# Nanobody variants against a bacterial DUF2132 domain-containing protein

Target, the DUF2132 domain-containing protein: MYNQDPQHGITLEKMLTDLVDHFGWEELARRIPIKCFSNDPSIKSSLTFLRRTPWARAQVEQLDARMRR

Starting nanobody, numbered sequentially along the chain: QVQLVESGGGSVQAGGSLRLSCAASGRTSIVNAMAWFRQAPGKERENVAVILLATGSTYYAESVKGRFTISRDNAKNTVYLQMNSLKPEDTAVYYCAALLWMDPNLDRPNEDSYWGQGTQVTVSS

Co-folded model of the target and the binder:
């Protein structure tokens, strides 16, 4: 069956990695102002925060979807 | 450093609409997001909607998705909450928040956020 979700098969880790590669941490923190993107940022610490914080995860997903269009 | 004034609350019958406004003043350049929260009697304050000022991206609680819309007027430092198809369970004090950072503890005042004093919304059946 053909999946029409543009984020199909894309993990949160991949979304975040791509956003960081595209914007850098500083610009990403300006667009999504969570401390883990500013204070000693890393993929690992940011994933930990995003997994427990649905509203923040939704913002990452929305920004990634815009970037992919 | 940031002052917030909510307005637009009131009483309405179920199925009705209200539009809340939140005017921000003071050192607004440090604000990265604006949000609406609500607190019903005997319940914990809960996030209703967030708008990120840099991107215009929004987030809604599942209980209000499709019925409420957060928007902004950057020229006047004002954020709105359009509330349609109101239900008795939407009855609460609604608070505007100006957020320096979005973190897990957005449900209460802290050093990373500024809060208005709230506006009452009452929805009768």

All structures and binding outcomes here are computed predictions, with no affinity measurements behind them.

## CDR3 and CDR2

How does W101I/P104F, in CDR3, compare with the starting design, our first incumbent?

Result: The pair is expected to hurt. In the incumbent, the binder's Trp101 lies against target Pro33, Ile34, Lys35 and Ser38, and its Pro104 meets target Phe49. The variant cannot be placed reliably. Isoleucine may be too small to replace the broad indole ring, although the mutations are not tested separately.

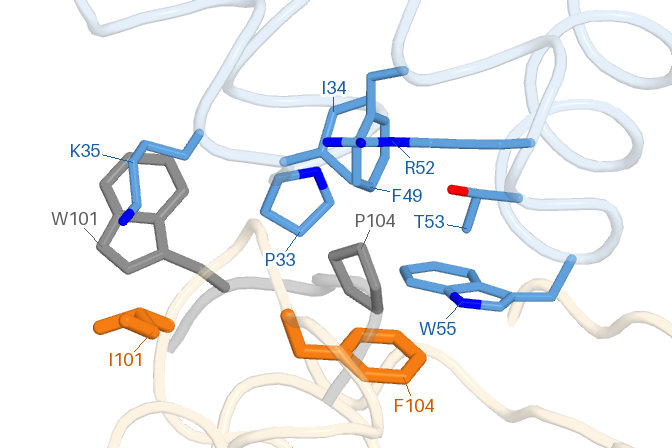
W101I/P104F near target Pro33, Lys35 and Phe49, with old side chains gray, new ones orange and target residues blue. Dashes in these pictures mark polar contacts in a single prediction; the text goes by what most predictions agree on, which may be fewer bonds.

What happens when L52Y in CDR2 accompanies M102W in CDR3?

Result: This variant is predicted to bind much more weakly, and its placement is uncertain. Binder Leu52 normally touches target Pro33 and Gln59. Binder Met102 contacts target Pro33 and Trp55 and forms a backbone-to-backbone hydrogen bond with that proline. Enlarging both side chains may crowd their shared patch.

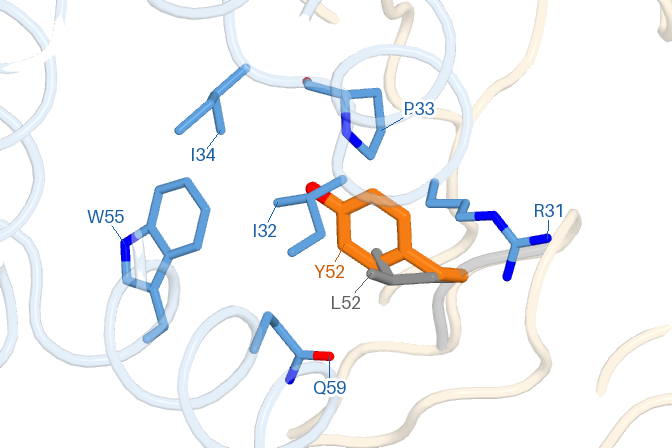
L52Y laid onto the earlier pose, with target Pro33, Trp55 and Gln59.

How does the binder respond to T55Y/W101E?

Result: The combination is predicted to be very harmful. Binder Thr55 rests against target Arg31 in the incumbent, but the variant has no dependable pose to compare. Glutamate at 101 could in principle pair with target Lys35, yet it probably covers nonpolar Pro33 and Ile34 poorly. The tyrosine's share is unknown.

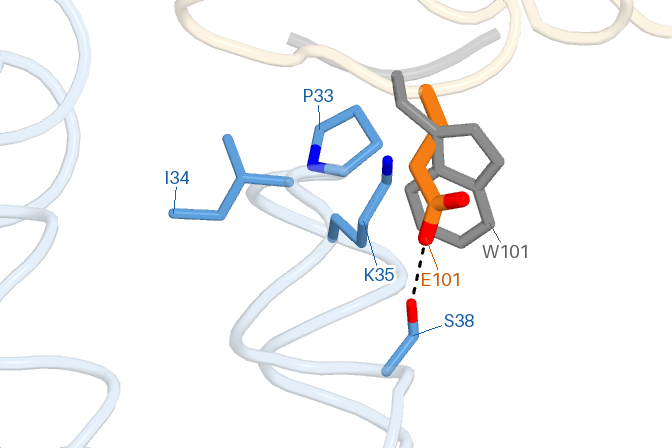
W101E beside target Pro33, Ile34, Lys35 and Ser38.

What does P104W do by itself?

Result: It is predicted to be harmless, with no real gain, so the incumbent stays. Unlike the proline, which touches target Phe49, the tryptophan finds no lasting partner, and binder Leu106 leaves target Trp55. Binder Asp103 may compensate by contacting target Ile34 and Lys35 and hydrogen-bonding to the lysine's backbone.

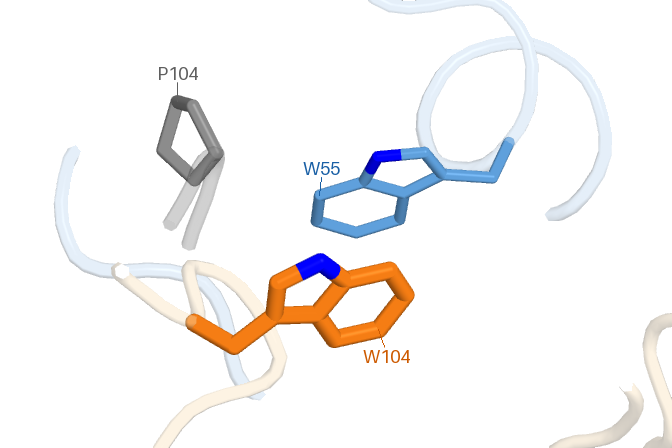
P104W near target Trp55, with the old binder laid onto the new pose.

## The surface around target Arg31

What is the effect of pairing N32R in CDR1 with T55W in CDR2?

Result: The variant is predicted to bind much more tightly and becomes the incumbent. Binder Arg32 touches target Pro33, as asparagine did. Where threonine met only target Arg31, the binder's new Trp55 hydrogen-bonds to that residue's backbone and also spreads over the helical residues Gln62, Leu63 and Arg66. Binder Asp103 also engages target Lys35. An indole suits leucine and the long stems of arginines, but this pair cannot show how the credit divides.

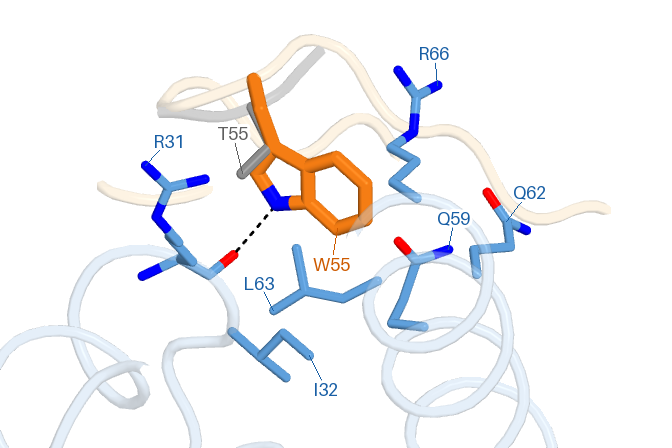
T55W among target Arg31, Gln62, Leu63 and Arg66.

How does W55E fare at the same binder position?

Result: It is expected to hurt badly. Glutamate forms salt bridges with target Arg31 and Arg66, gains a backbone hydrogen bond to Arg66 and still touches Leu63. However, the bond to the Arg31 backbone and the packing against Gln62 and Arg66 disappear, as does binder Ser57's hydrogen bond to Gln62. Charge pairing, which competes with water, apparently cannot replace the ring's coverage.

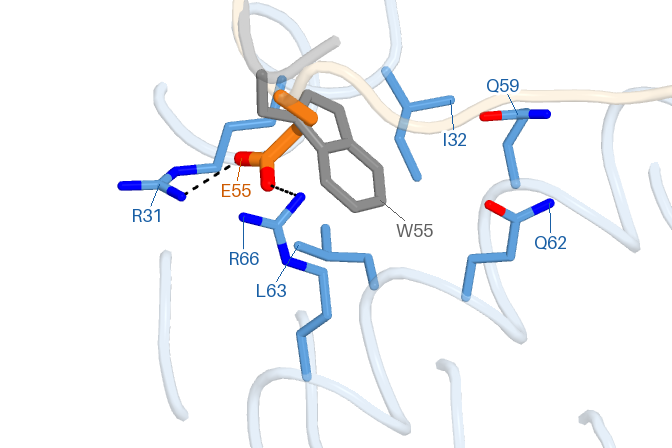
W55E with target Arg31, Gln62, Leu63 and Arg66.

## CDR3 and binder position 52

What follows from L106V/D107N in CDR3?

Result: These mutations are expected to help, and both pass into the new incumbent. Leucine at 106 touched target Trp55, whereas valine makes no persistent contact in this model, and neither residue at 107 does. Binder Pro104 now meets target Trp55, while binder Asp103 releases Lys35. These contacts do not explain the gain.

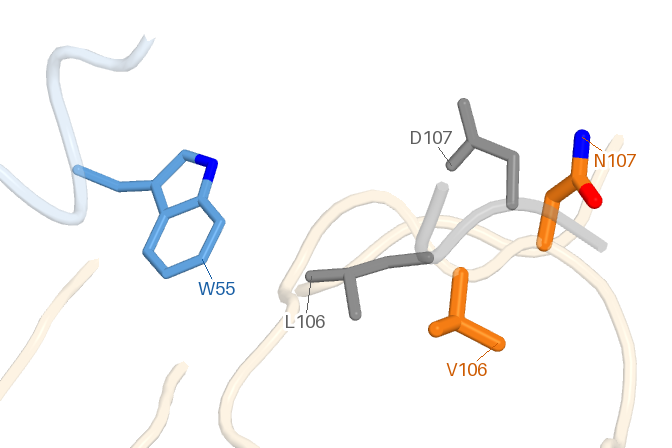
L106V/D107N near target Trp55.

How does L52R/D112G compare with this incumbent?

Result: Much weaker binding is predicted, and no trustworthy pose emerges. Arginine puts a charge where leucine lay against target Pro33 and Gln59, while glycine removes the CDR3 carboxylate that pairs with target Lys35. Either could be costly, and together they make the binder more positive opposite an already basic surface.

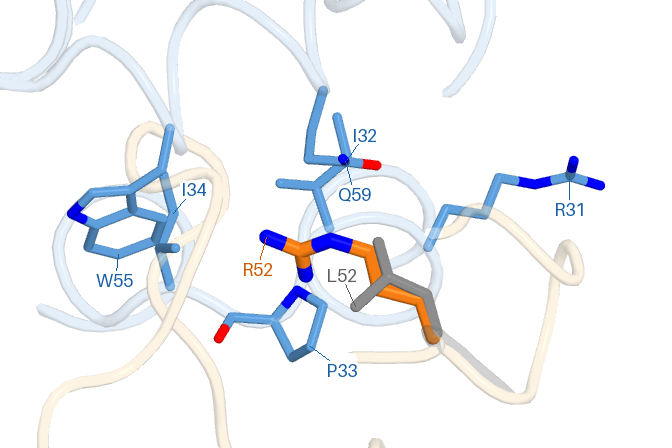
L52R laid onto the earlier pose, with target Arg31, Pro33 and Gln59.

What about W101S/P104F?

Result: This pair is predicted to be strongly harmful. Serine only grazes target Pro33 and Lys35, abandoning the rest of the tryptophan's footprint. Phenylalanine at 104 keeps the proline's contact with target Trp55, and binder Asp103 returns to Lys35. Since a large ring was tolerated at 104 earlier, losing Trp101 is the likelier cause.

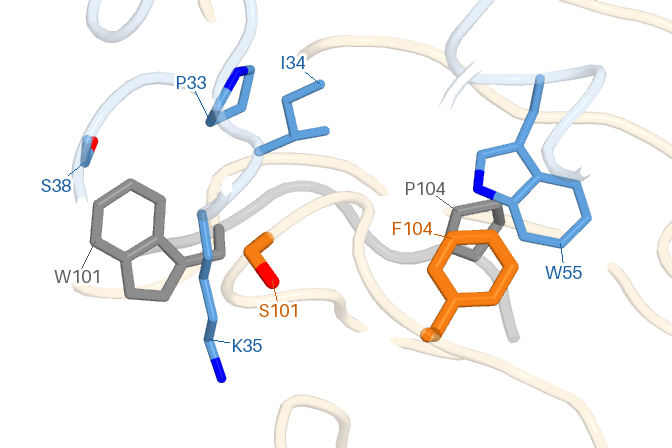
W101S/P104F with target Pro33, Ile34, Lys35, Ser38 and Trp55.

What does the single mutation L52M do?

Result: It is expected to hurt considerably. Methionine touches target Pro33 and Gln59 just as leucine does, and binder Trp101 even adds a contact with target Ala29. The contacts leave the loss unexplained, though a more flexible side chain may cost more to hold in place.

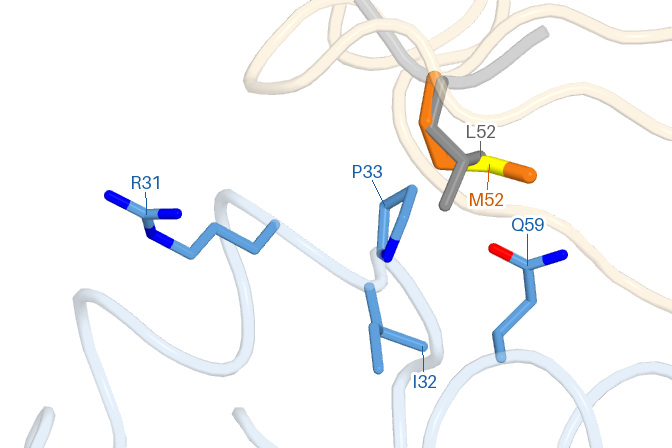
L52M beside target Pro33 and Gln59.

And what does L52F do?

Result: Tighter binding is predicted, making this variant the incumbent. Phenylalanine retains target Pro33 and Gln59 and also reaches target Trp55. Binder Pro104 trades its packing on that tryptophan for a backbone hydrogen bond, binder Trp55 gains a backbone hydrogen bond to target Arg66, and binder Trp101 reaches target Ala29. A rigid, nonpolar ring seems to fill this space well. The earlier tyrosine carried an extra hydroxyl and came with M102W, so it does not rule out aromatics.

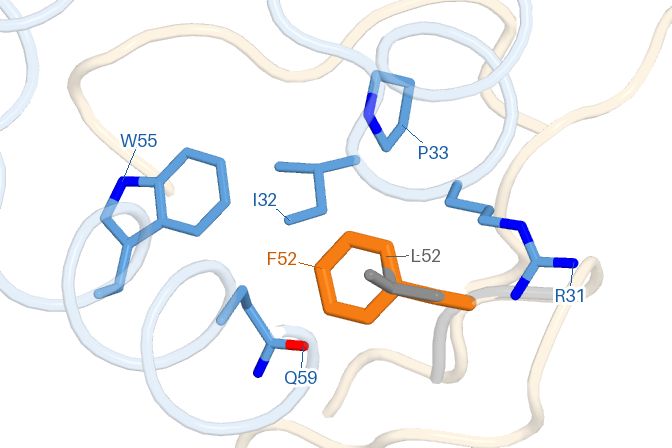
L52F with target Pro33, Trp55 and Gln59.

## CDR1, CDR2 and their CDR3 neighbours

What happens with R32N/L100W, which restores the original CDR1 residue and changes CDR3?

Result: The pair is predicted to be harmful. Asparagine still touches target Pro33, and tryptophan at 100 only brushes it, as leucine did. The visible losses lie elsewhere: binder Trp101 leaves target Ala29, and the salt bridge between binder Asp112 and target Lys35 breaks. Either mutation might shift CDR3.

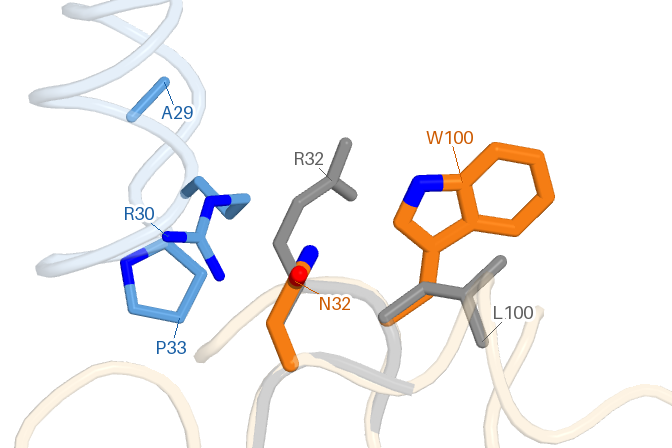
R32N/L100W near target Ala29, Arg30 and Pro33.

How does R32S fare alone?

Result: The variant is predicted to bind far more weakly. Serine keeps the contact with target Pro33, but binder Phe52 and Pro104 lose their interactions with target Trp55, and binder Trp101 loses Ala29. This isolates a benefit of Arg32 over serine, perhaps because the longer side chain supports the neighbouring loops.

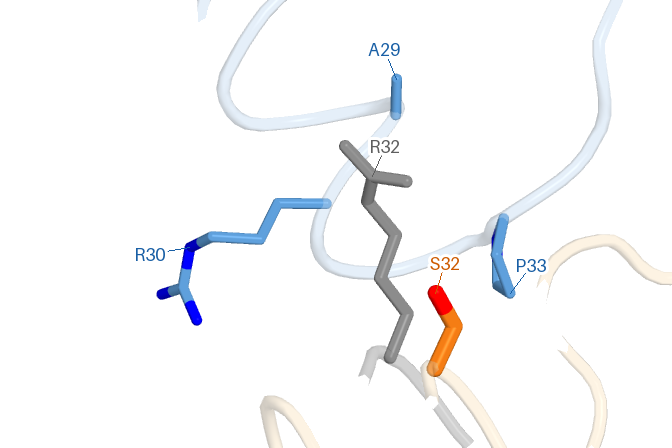
R32S near target Ala29, Arg30 and Pro33.

What is the outcome of R32D/W55G?

Result: Together they are expected to hurt severely, and the binder's position becomes uncertain. Aspartate reverses the charge beside target Pro33, while glycine removes the ring lying against target Arg31, Gln59, Gln62, Leu63 and Arg66. Both positions were sensitive to single mutations, so both may contribute.

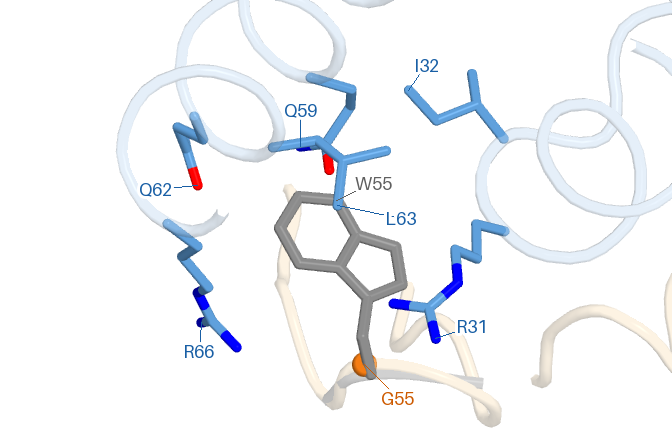
W55G laid onto the earlier pose, with target Arg31, Gln62, Leu63 and Arg66.

What does Y59K change in CDR2?

Result: A large drop in binding is predicted. Binder Tyr59 rests against target Trp55, whereas lysine settles on no target residue. The neighbouring binder Thr58 also loses its backbone hydrogen bond to target Gln59. The contact between rings probably helps seat this stretch of CDR2.

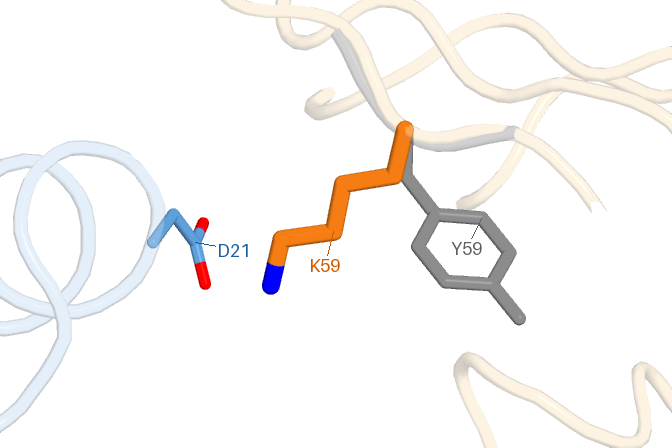
Y59K and target Asp21, with the old binder laid onto the new pose.

How does F52N/V106W compare?

Result: It is predicted to be very harmful. Asparagine exchanges phenylalanine's packing for hydrogen bonds to target Gln59 and the Arg31 backbone. Tryptophan at 106 touches target Trp55, as valine does in the current incumbent. Binder Met102 and Asp103 gain contacts along target Pro33 to Lys35, but binder Ala54, Trp55 and Thr58 lose interactions with target Arg30, Arg66 and Gln59, respectively. Lost nonpolar packing at 52 may have loosened CDR2, although V106W could contribute.

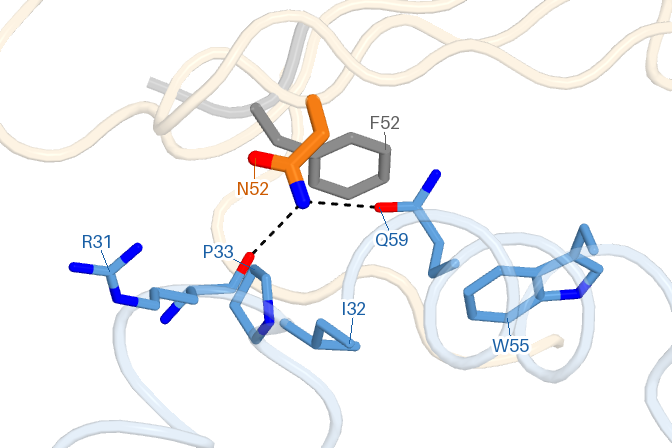
F52N with target Arg31, Pro33, Trp55 and Gln59.

What comes of W55Y/S57N in CDR2?

Result: Binding is expected to be much weaker. Tyrosine hydrogen-bonds to target Glu27 and Arg31 and still lies against Arg31, but gives up the helix from Gln59 to Arg66. Asparagine merely skims that helix, where serine hydrogen-bonded to Gln59 and Gln62. Binder Ala54, Trp101 and Pro104 lose interactions too. Both mutations plausibly weaken CDR2's hold on the helix.

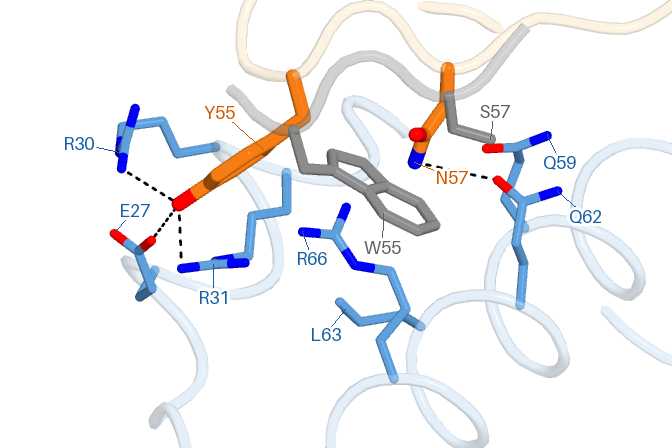
W55Y/S57N with target Glu27, Arg31, Gln59, Gln62 and Arg66.

## The whole interface

The best design carries N32R/L52F/T55W/L106V/D107N. It has a confidently modelled interface and is predicted to bind much more tightly than the starting nanobody.

Its sequence is: QVQLVESGGGSVQAGGSLRLSCAASGRTSIVRAMAWFRQAPGKERENVAVIFLAWGSTYYAESVKGRFTISRDNAKNTVYLQMNSLKPEDTAVYYCAALLWMDPNVNRPNEDSYWGQGTQVTVSS

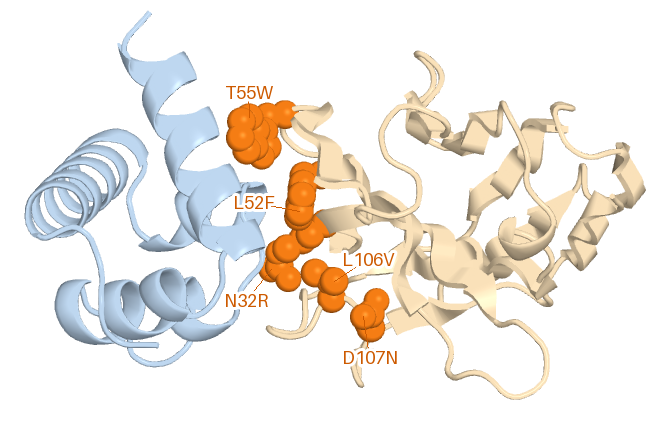
The final complex, with the target pale blue, the binder pale orange and side chains that differ from the start as orange spheres.

The predictions favor aromatic coverage of this target. In CDR2, they favor tryptophan at binder position 55, spanning target Arg31 and the Gln59 to Arg66 helix, phenylalanine at 52 against target Pro33, Trp55 and Gln59, and tyrosine at 59 against target Trp55. Arginine is preferred at 32, and every variant replacing Trp101, which covers target Pro33 to Lys35, fares worse.

Polar contacts support this packing: binder Ser57 and Thr58 bond to the helix, the Met102 backbone bonds to target Pro33, and Asp112 pairs with target Lys35, though none is tested alone. Position 104 tolerated tryptophan in the starting design, and Val106 and Asn107 are favored as a pair.

The predictions argue against methionine at 52, serine at 32, and trading the interface's rings for small or charged side chains, even when the replacement offers new salt bridges or hydrogen bonds.